Designing an antibody Fv against a DUF5659 domain

The target is a DUF5659 domain-containing protein from unclassified Synechococcales, possibly just one domain of it. The site spans several strands, their loops and a helix.

Target sequence: MALSDEELLAYASAWGFRCEADALGIMEIYPPRDSEADWKMMQRGDRWVLFAHGEPQLNFYLDDVLKFLKQRRSA

Starting Fv: VH: EVQLLESGGGLVQPGGSLRLSCAASGFTFSSSDMSWVRQAPGKGLEWVSAISHNSDFIYYADSVKGRFTISRDNSKNTLYLQMNSLRAEDTAVYYCAKPGGSPFILDFWGQGTLVTVSS VL: DIVMTQSPDSLAVSLGERATINCKSSQSFLPSDLLELALAWYQQKPGQPPKLLIYWASTRASGVPDRFSGSGSGTDFTLTISSLQAEDVAVYYCQQIRISQNTFGQGTKVEIK

Structure prediction before any mutation:
Amino acid sequence: MALSDEELLAYASAWGFRCEADALGIMEIYPPRDSEADWKMMQRGDRWVLFAHGEPQLNFYLDDVLKFLKQRRSA
Amino acid sequence: EVQLLESGGGLVQPGGSLRLSCAASGFTFSSSDMSWVRQAPGKGLEWVSAISHNSDFIYYADSVKGRFTISRDNSKNTLYLQMNSLRAEDTAVYYCAKPGGSPFILDFWGQGTLVTVSS
Amino acid sequence: DIVMTQSPDSLAVSLGERATINCKSSQSFLPSDLLELALAWYQQKPGQPPKLLIYWASTRASGVPDRFSGSGSGTDFTLTISSLQAEDVAVYYCQQIRISQNTFGQGTKVEIK
Repeated sequence: MALSDEELLAYASAWGFRCEADALGIMEIYPPRDSEADWKMMQRGDRWVLFAHGEPQLNFYLDDVLKFLKQRRSA
Repeated sequence: EVQLLESGGGLVQPGGSLRLSCAASGFTFSSSDMSWVRQAPGKGLEWVSAISHNSDFIYYADSVKGRFTISRDNSKNTLYLQMNSLRAEDTAVYYCAKPGGSPFILDFWGQGTLVTVSS
Repeated sequence: DIVMTQSPDSLAVSLGERATINCKSSQSFLPSDLLELALAWYQQKPGQPPKLLIYWASTRASGVPDRFSGSGSGTDFTLTISSLQAEDVAVYYCQQIRISQNTFGQGTKVEIK
């Protein structure tokens, strides 16, 4: 089954991550509001970019993002 | 099954040019990112360049920026590396490679083509 | 820039014994709990192209035997072959991935003692 961006964001929201869109509709995923983690994911074309310390660090495919979030979800 | 076959290697003088090709089959080429990785004789691996499936993202190692150009023709299932201003340190086996599940993590590799830059 | 240093450069191990290969990054560009996402291991047998073994520091690629495992955190990572087999004679490379650059370690040659 192919995972869509909309399905990814639904999982992310259900798992407690913050999902936001900018003015152009570009989606971002942040750690939960009470987390001390310093990362975000930003949609870039057909990639998601992991940012840390304010800098782009890694490219993820959509399924990578799901795996990353699943490993870091709160119980 | 994924198959990647490099060609176009050979002997060239310093300052010369070569164009490498990688013929791809067994997967949807137009949906896959691609990379070139090289290995000098008796030495380790060095990543060279990468290109996204639609050519929107192109990356080069600092050692080749300005001299090498990666490109692709999705209608021909072929990846290219144009190498200009070749130097002796560019002597290596050049591998075509693709990721499977994560960008830059290279699951599939060709057999390589040898480029020798020598006077 | 980041340098990936493997140790040892060469290792001789008896059949059935444990082989341990270390990989160290010269710098951290991610929080320590995220650096594992940027680390992969490859095997290259004589006359063959490299083969992916481990990604995300500890996840085995498809078809890789259970005797291969990866571990580590921060800037220090380890590939372990729990019971060396004859077909494991190869050079092993770690790789650190960044958004625009990738760096391989210099390689560790594993031989039968």

Numbering is sequential along each chain. Antibody residues are marked VH or VL, and unmarked residues are the target's. The site runs from Asp46 and Arg47, through Gln57 to Tyr61, to the helical Asp64, Lys67 and Phe68. All structures and outcomes are computed, not measured. Each design is compared with the working design, the best so far, initially the starting Fv.

1. What do VL L37V and VL R98K do? Prediction: the Fv binds more tightly, and both changes are kept. In CDR-L1, the shorter VL Val37 retains Phe68 and trades Leu58 for Phe60, while VL Ala38 picks up Leu58. VL position 98 only grazes the target either way, so hydrophobic repacking is the likelier cause.

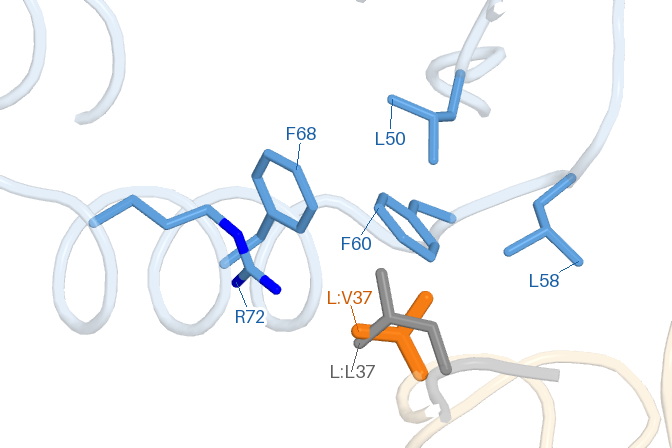
VL L37V near Leu58, Phe60 and Phe68, with the old side chain gray, the new one orange and target residues blue. Only one of the repeated predictions is pictured each time, with dashes for its possible hydrogen bonds; the description keeps to bonds found in a majority of the models.

2. How do VL Y55D and VL W56Y fare? Prediction: binding is much weaker, with no reliable pose. Framework VL Tyr55 only brushed Lys67, but VL Trp56 in CDR-L2 covered Phe60, Asp64, Lys67, Phe68 and Gln71. Tyrosine's smaller ring may not span that surface.

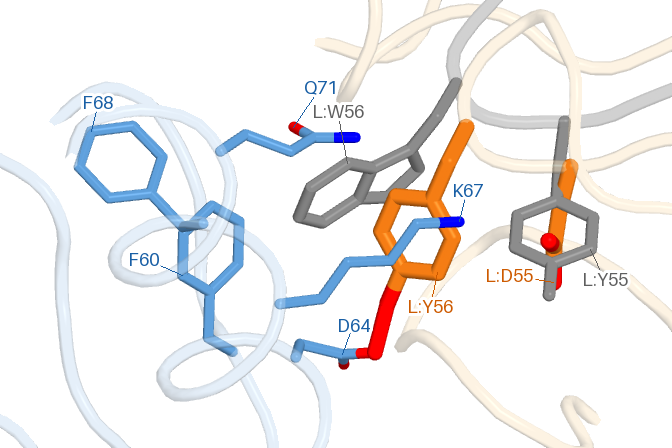
VL W56Y and VL Y55D with Phe60, Asp64, Lys67, Phe68 and Gln71.

3. What follows from VH S52N and VH F104H? Prediction: binding tightens, and this becomes the working design. Both old side chains scarcely reached the target. VH Asn52 in CDR-H2 now hydrogen-bonds to Asp46, and VH His104 in CDR-H3 to Asn59. Either polar pairing could account for the gain.

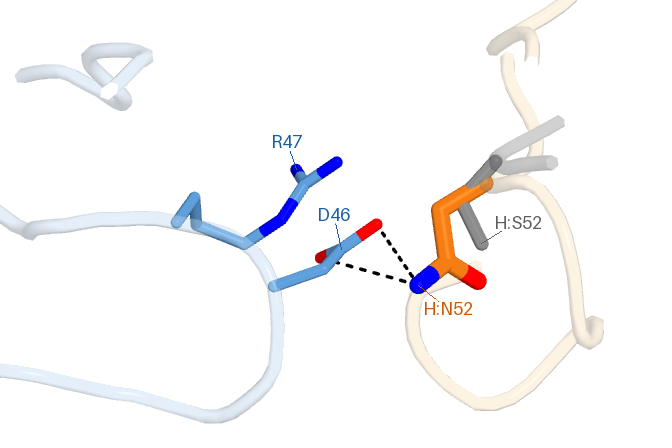
VH S52N beside Asp46 and Arg47.

4. What about VH S102G with VL I99T? Prediction: the Fv binds far more weakly, and its placement is uncertain. Glycine lacks the hydroxyl that bonded VH Ser102 to Asp64. In CDR-L3, VL Ile99 lay against Val49 and Pro56 through Asn59, where threonine offers less nonpolar surface.

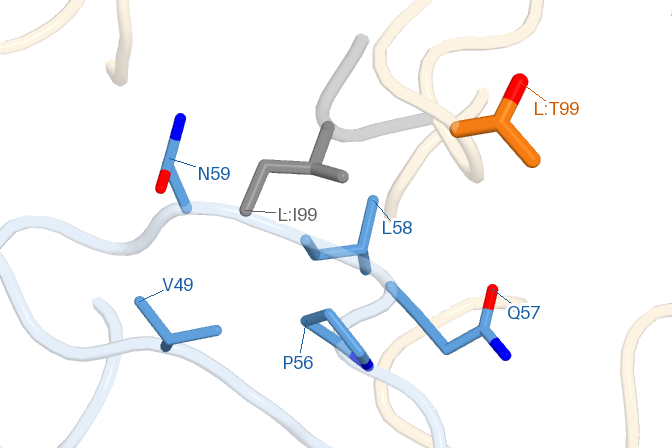
VL I99T, overlaid on the earlier pose, with Val49 and Pro56 through Asn59.

5. How does the Fv respond to VH D33Y, VH S102D and VL I97V? Prediction: it binds much more weakly, without a dependable pose. Tyrosine cannot replace the salt bridge from VH Asp33 in CDR-H1 to Arg47. VH Asp102 would face the like-charged Asp64, and VL Val97 shortens a side chain that touched Leu58. Any of these could contribute.

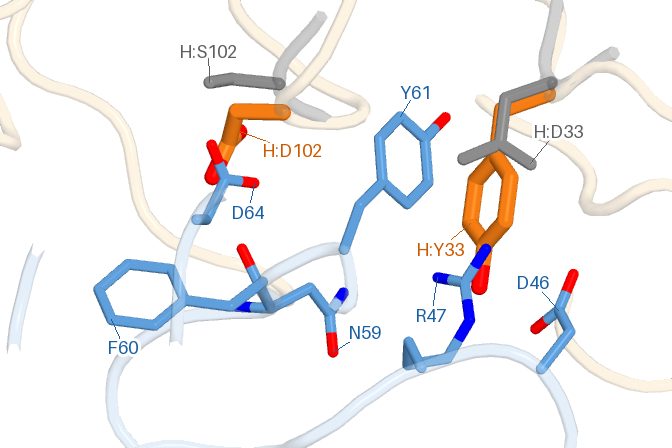
VH D33Y and VH S102D, overlaid on the earlier pose, near Arg47, Tyr61 and Asp64.

6. What comes of VH N52Q, VL L30E and VL L34W? Prediction: binding weakens. VL Trp34 gives up Arg72 but reaches Leu50, Ala52 and Gln57 and hydrogen-bonds to Asp38. However, VH Gln52 loses the Asp46 bond, and charged VL Glu30 abandons the leucine's packing on Gln57 and Leu58. Those losses may outweigh the larger ring's reach.

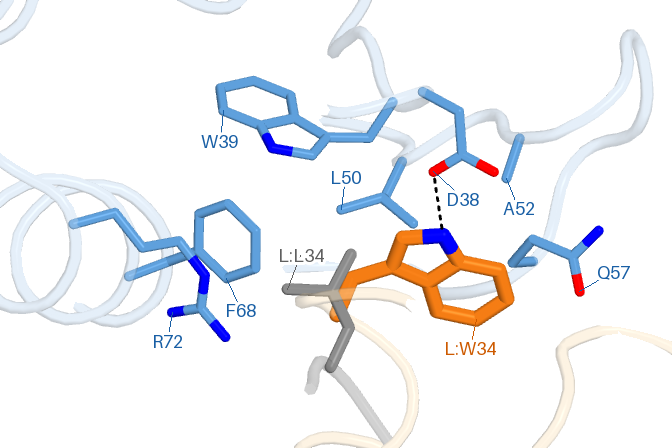
VL L34W among Asp38, Trp39, Leu50, Ala52 and Phe68.

7. Where do VH H53K, VL L34M and VL T59D lead? Prediction: the Fv binds more tightly, and all three carry forward. In CDR-L2, VL Asp59 turns a hydrogen bond with Lys67 into a salt bridge. Flexible VL Met34 keeps Trp39 and Phe68, exchanging Arg72 for Leu50. VH Lys53 loses histidine's hydrogen bond but still rests against Asp46. Better charge matching and hydrophobic fit are both plausible causes.

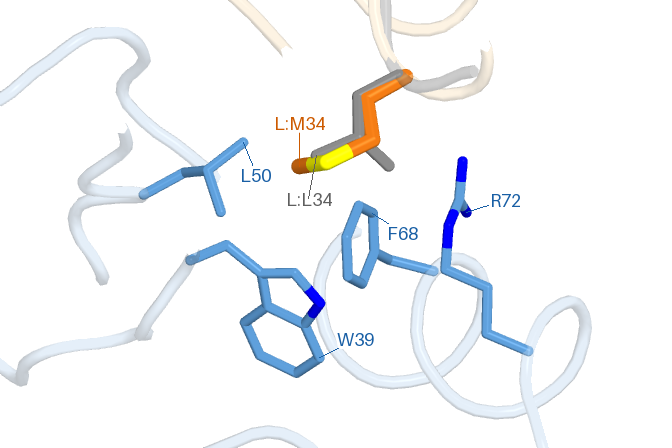
VL L34M with Trp39, Leu50, Phe68 and Arg72.

8. What is the effect of VH S102Y and VL I99H? Prediction: the Fv binds more weakly. VL His99 keeps the backbone bond to Gln57 and adds hydrogen bonds to Asn59, but leaves Leu58, and VH Tyr59 loses its own bond to Asn59. VH Tyr102 leans on Asp64 without serine's hydrogen bond. The new polar contacts apparently do not compensate.

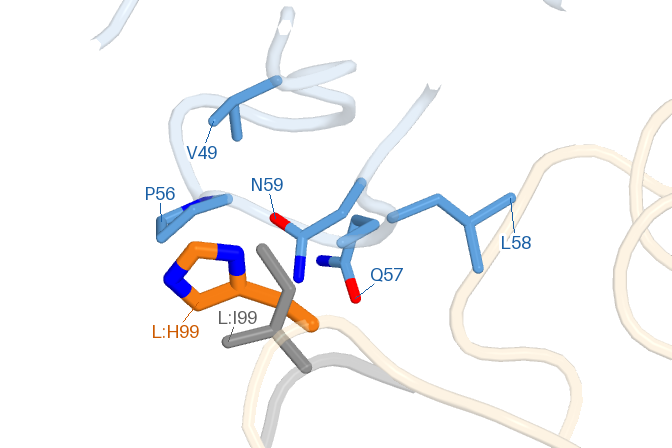
VL I99H with Val49 and Pro56 through Asn59.

9. How do VH D33A, VH F57Q and VL F29L fare? Prediction: binding is far weaker, and no trustworthy pose emerges. Alanine can make neither the Arg47 salt bridge nor the Tyr61 hydrogen bond. The other changes remove aromatic rings, which suit long polar side chains: VH Phe57 lay on Arg44 and Arg47, and VL Phe29 on Gln57.

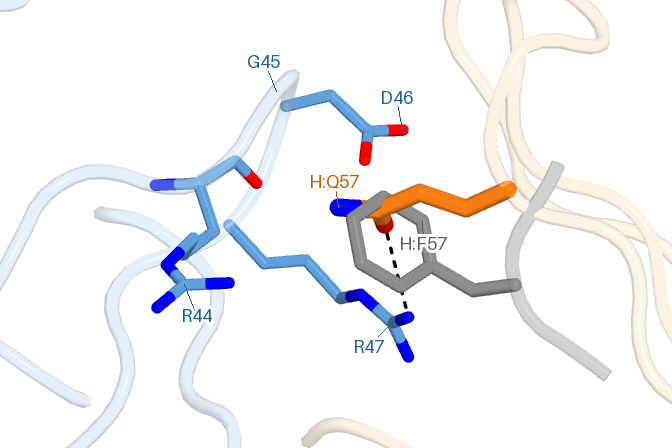
VH F57Q near Arg44 through Arg47.

10. What happens with VH P99E and VL A38G? Prediction: the Fv binds much more weakly. VH Pro99 only brushed Tyr61 and VL Ala38 packed on Leu58, while neither replacement holds a steady contact. VH Asn52 loses its bond to Asp46, though VH Lys53 gains a salt bridge there. These shifts hardly explain so large a drop, but both changes could loosen their loops.

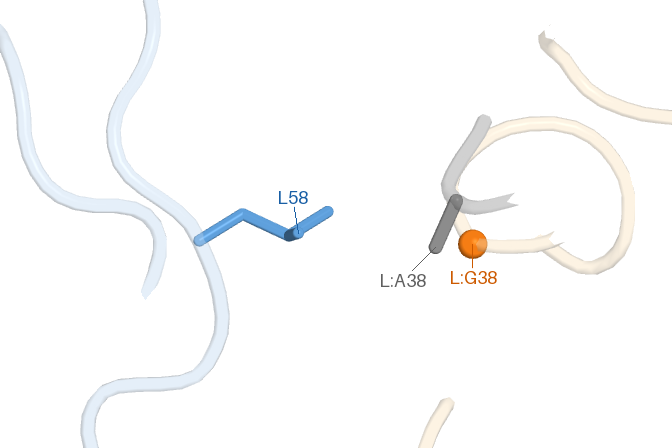
VL A38G beside Leu58.

11. What do VH H104Y, VL W56L and VL D59E bring? Prediction: much weaker binding, with the pose in doubt. Leucine is probably too small to replace tryptophan against Phe60 and the helix. The other changes keep polarity or charge, but their greater length may disrupt the bonds to Asn59 and Lys67.

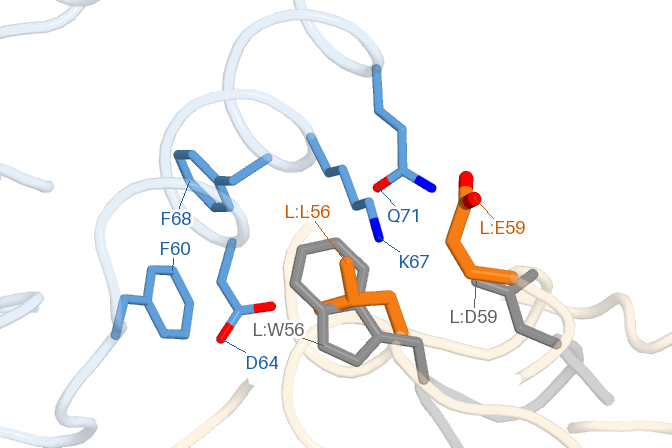
VL W56L and VL D59E with Phe60, Asp64, Lys67, Phe68 and Gln71.

12. What about VH F57H, VH P99I and VL D33Y? Prediction: the Fv binds far more weakly. VH His57 no longer holds Arg44 or Arg47, and VH Ile99, like proline, just grazes Tyr61. VL Tyr33 trades a backbone bond with Arg72 for contacts with Ala37 and Asp38. VH Pro103 also loses Asn59 and Phe60, suggesting that CDR-H3 shifts.

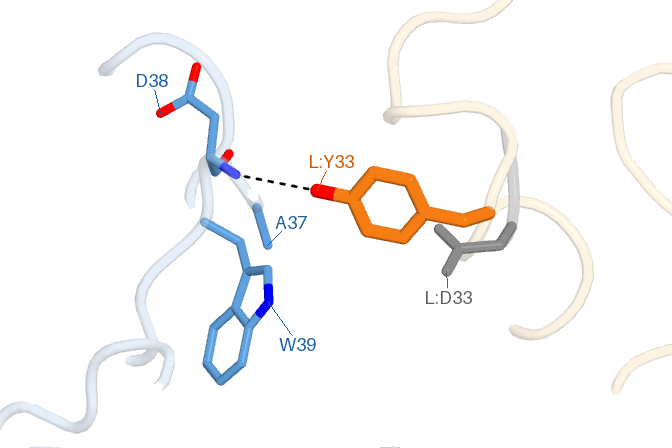
VL D33Y beside Ala37, Asp38 and Trp39.

13. How do VH D33T, VH P103T and VL F29I affect binding? Prediction: it becomes much weaker, with no credible pose. VH Thr33 has no charge to offer Arg47, and VL Ile29 has no ring for Gln57. VH Pro103 sat against Asn59, Phe60 and Tyr61, and threonine may not preserve that fit or the loop's shape.

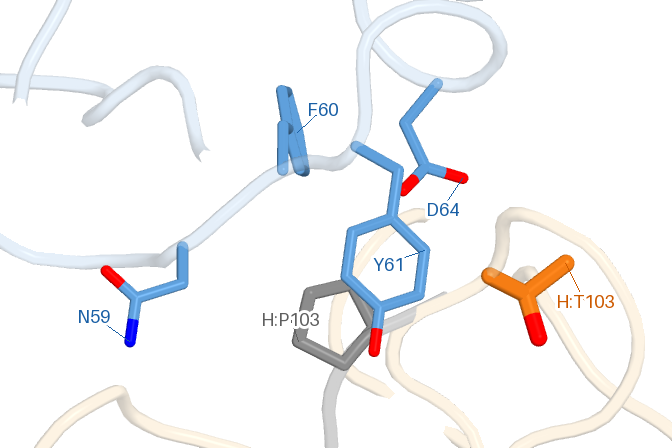
VH P103T, overlaid on the earlier pose, with Asn59, Phe60, Tyr61 and Asp64.

14. What follows from VH S102Y with VL I99L? Prediction: the Fv binds more weakly. VL Leu99 keeps Pro56 and Gln57 but loses Leu58 and Asn59, so branching may matter. As in design 8, VH Tyr102 forfeits the Asp64 hydrogen bond and VL Trp56 leaves Phe60, hinting that the shared tyrosine contributes.

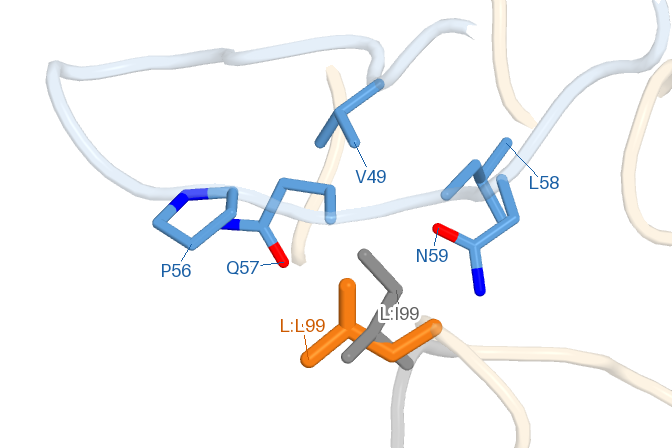
VL I99L with Val49 and Pro56 through Asn59.

15. Where do VH F57P, VH G100D and VH P103G lead? Prediction: binding is far weaker. VH Pro57 leaves both arginines, and VH Asp100 lacks even glycine's faint contact with Tyr61. VH Gly103 only skims the surface that proline packed against. Lost packing and altered loop shapes are likely causes.

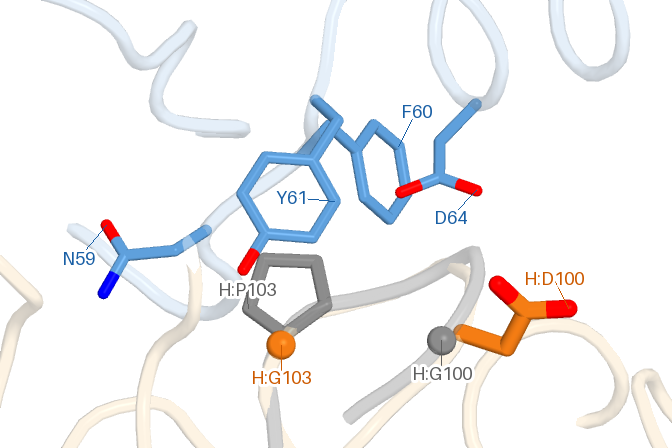
VH P103G and VH G100D near Asn59, Phe60, Tyr61 and Asp64.

16. What comes of VH N52H, VH P103R and VL I99T? Prediction: the Fv binds much more weakly and cannot be placed reliably. Histidine may miss asparagine's bond to Asp46, arginine puts a long charged chain against Phe60 and Tyr61, and threonine offers Pro56 and Leu58 less nonpolar surface. Their effects cannot be separated.

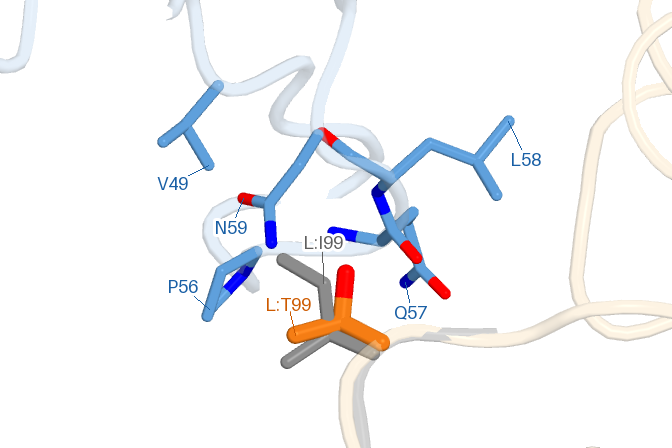
VL I99T with Val49 and Pro56 through Asn59.

Design 7 is the best overall, with a confidently modelled interface and much tighter predicted binding than the start. It carries VH S52N, H53K and F104H, and VL L34M, L37V, T59D and R98K.

Final Fv: VH: EVQLLESGGGLVQPGGSLRLSCAASGFTFSSSDMSWVRQAPGKGLEWVSAINKNSDFIYYADSVKGRFTISRDNSKNTLYLQMNSLRAEDTAVYYCAKPGGSPHILDFWGQGTLVTVSS VL: DIVMTQSPDSLAVSLGERATINCKSSQSFLPSDMLEVALAWYQQKPGQPPKLLIYWASDRASGVPDRFSGSGSGTDFTLTISSLQAEDVAVYYCQQIKISQNTFGQGTKVEIK

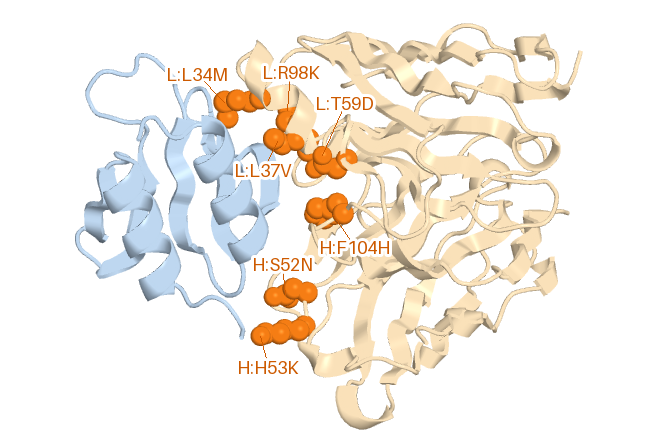
The final complex, target pale blue and Fv pale orange, with side chains that differ from the start as orange spheres.

What does this target want? Changes always came in groups, so individual preferences are inferences. The predictions favor a hydrophobic center: VL Trp56 across Phe60 and the helix, VL Ile99 along Pro56 to Asn59, and VH Pro103 against Asn59 to Tyr61. Modest nonpolar side chains at VL 34, 37 and 38 fill in around Trp39, Leu50, Leu58, Phe60 and Phe68, while VH Phe57 covers Arg44 and Arg47.

Around that center, they favor aspartates at VH 33 for Arg47 and VL 59 for Lys67, with hydrogen bonds from VH Asn52 to Asp46, VH Ser102 to Asp64 and VH His104 to Asn59. They argue against shrinking VL Trp56, removing the charge at VH 33, or replacing VH Phe57, VH Ser102, VL Ile99 or the CDR-H3 prolines, even when a substitute adds contacts.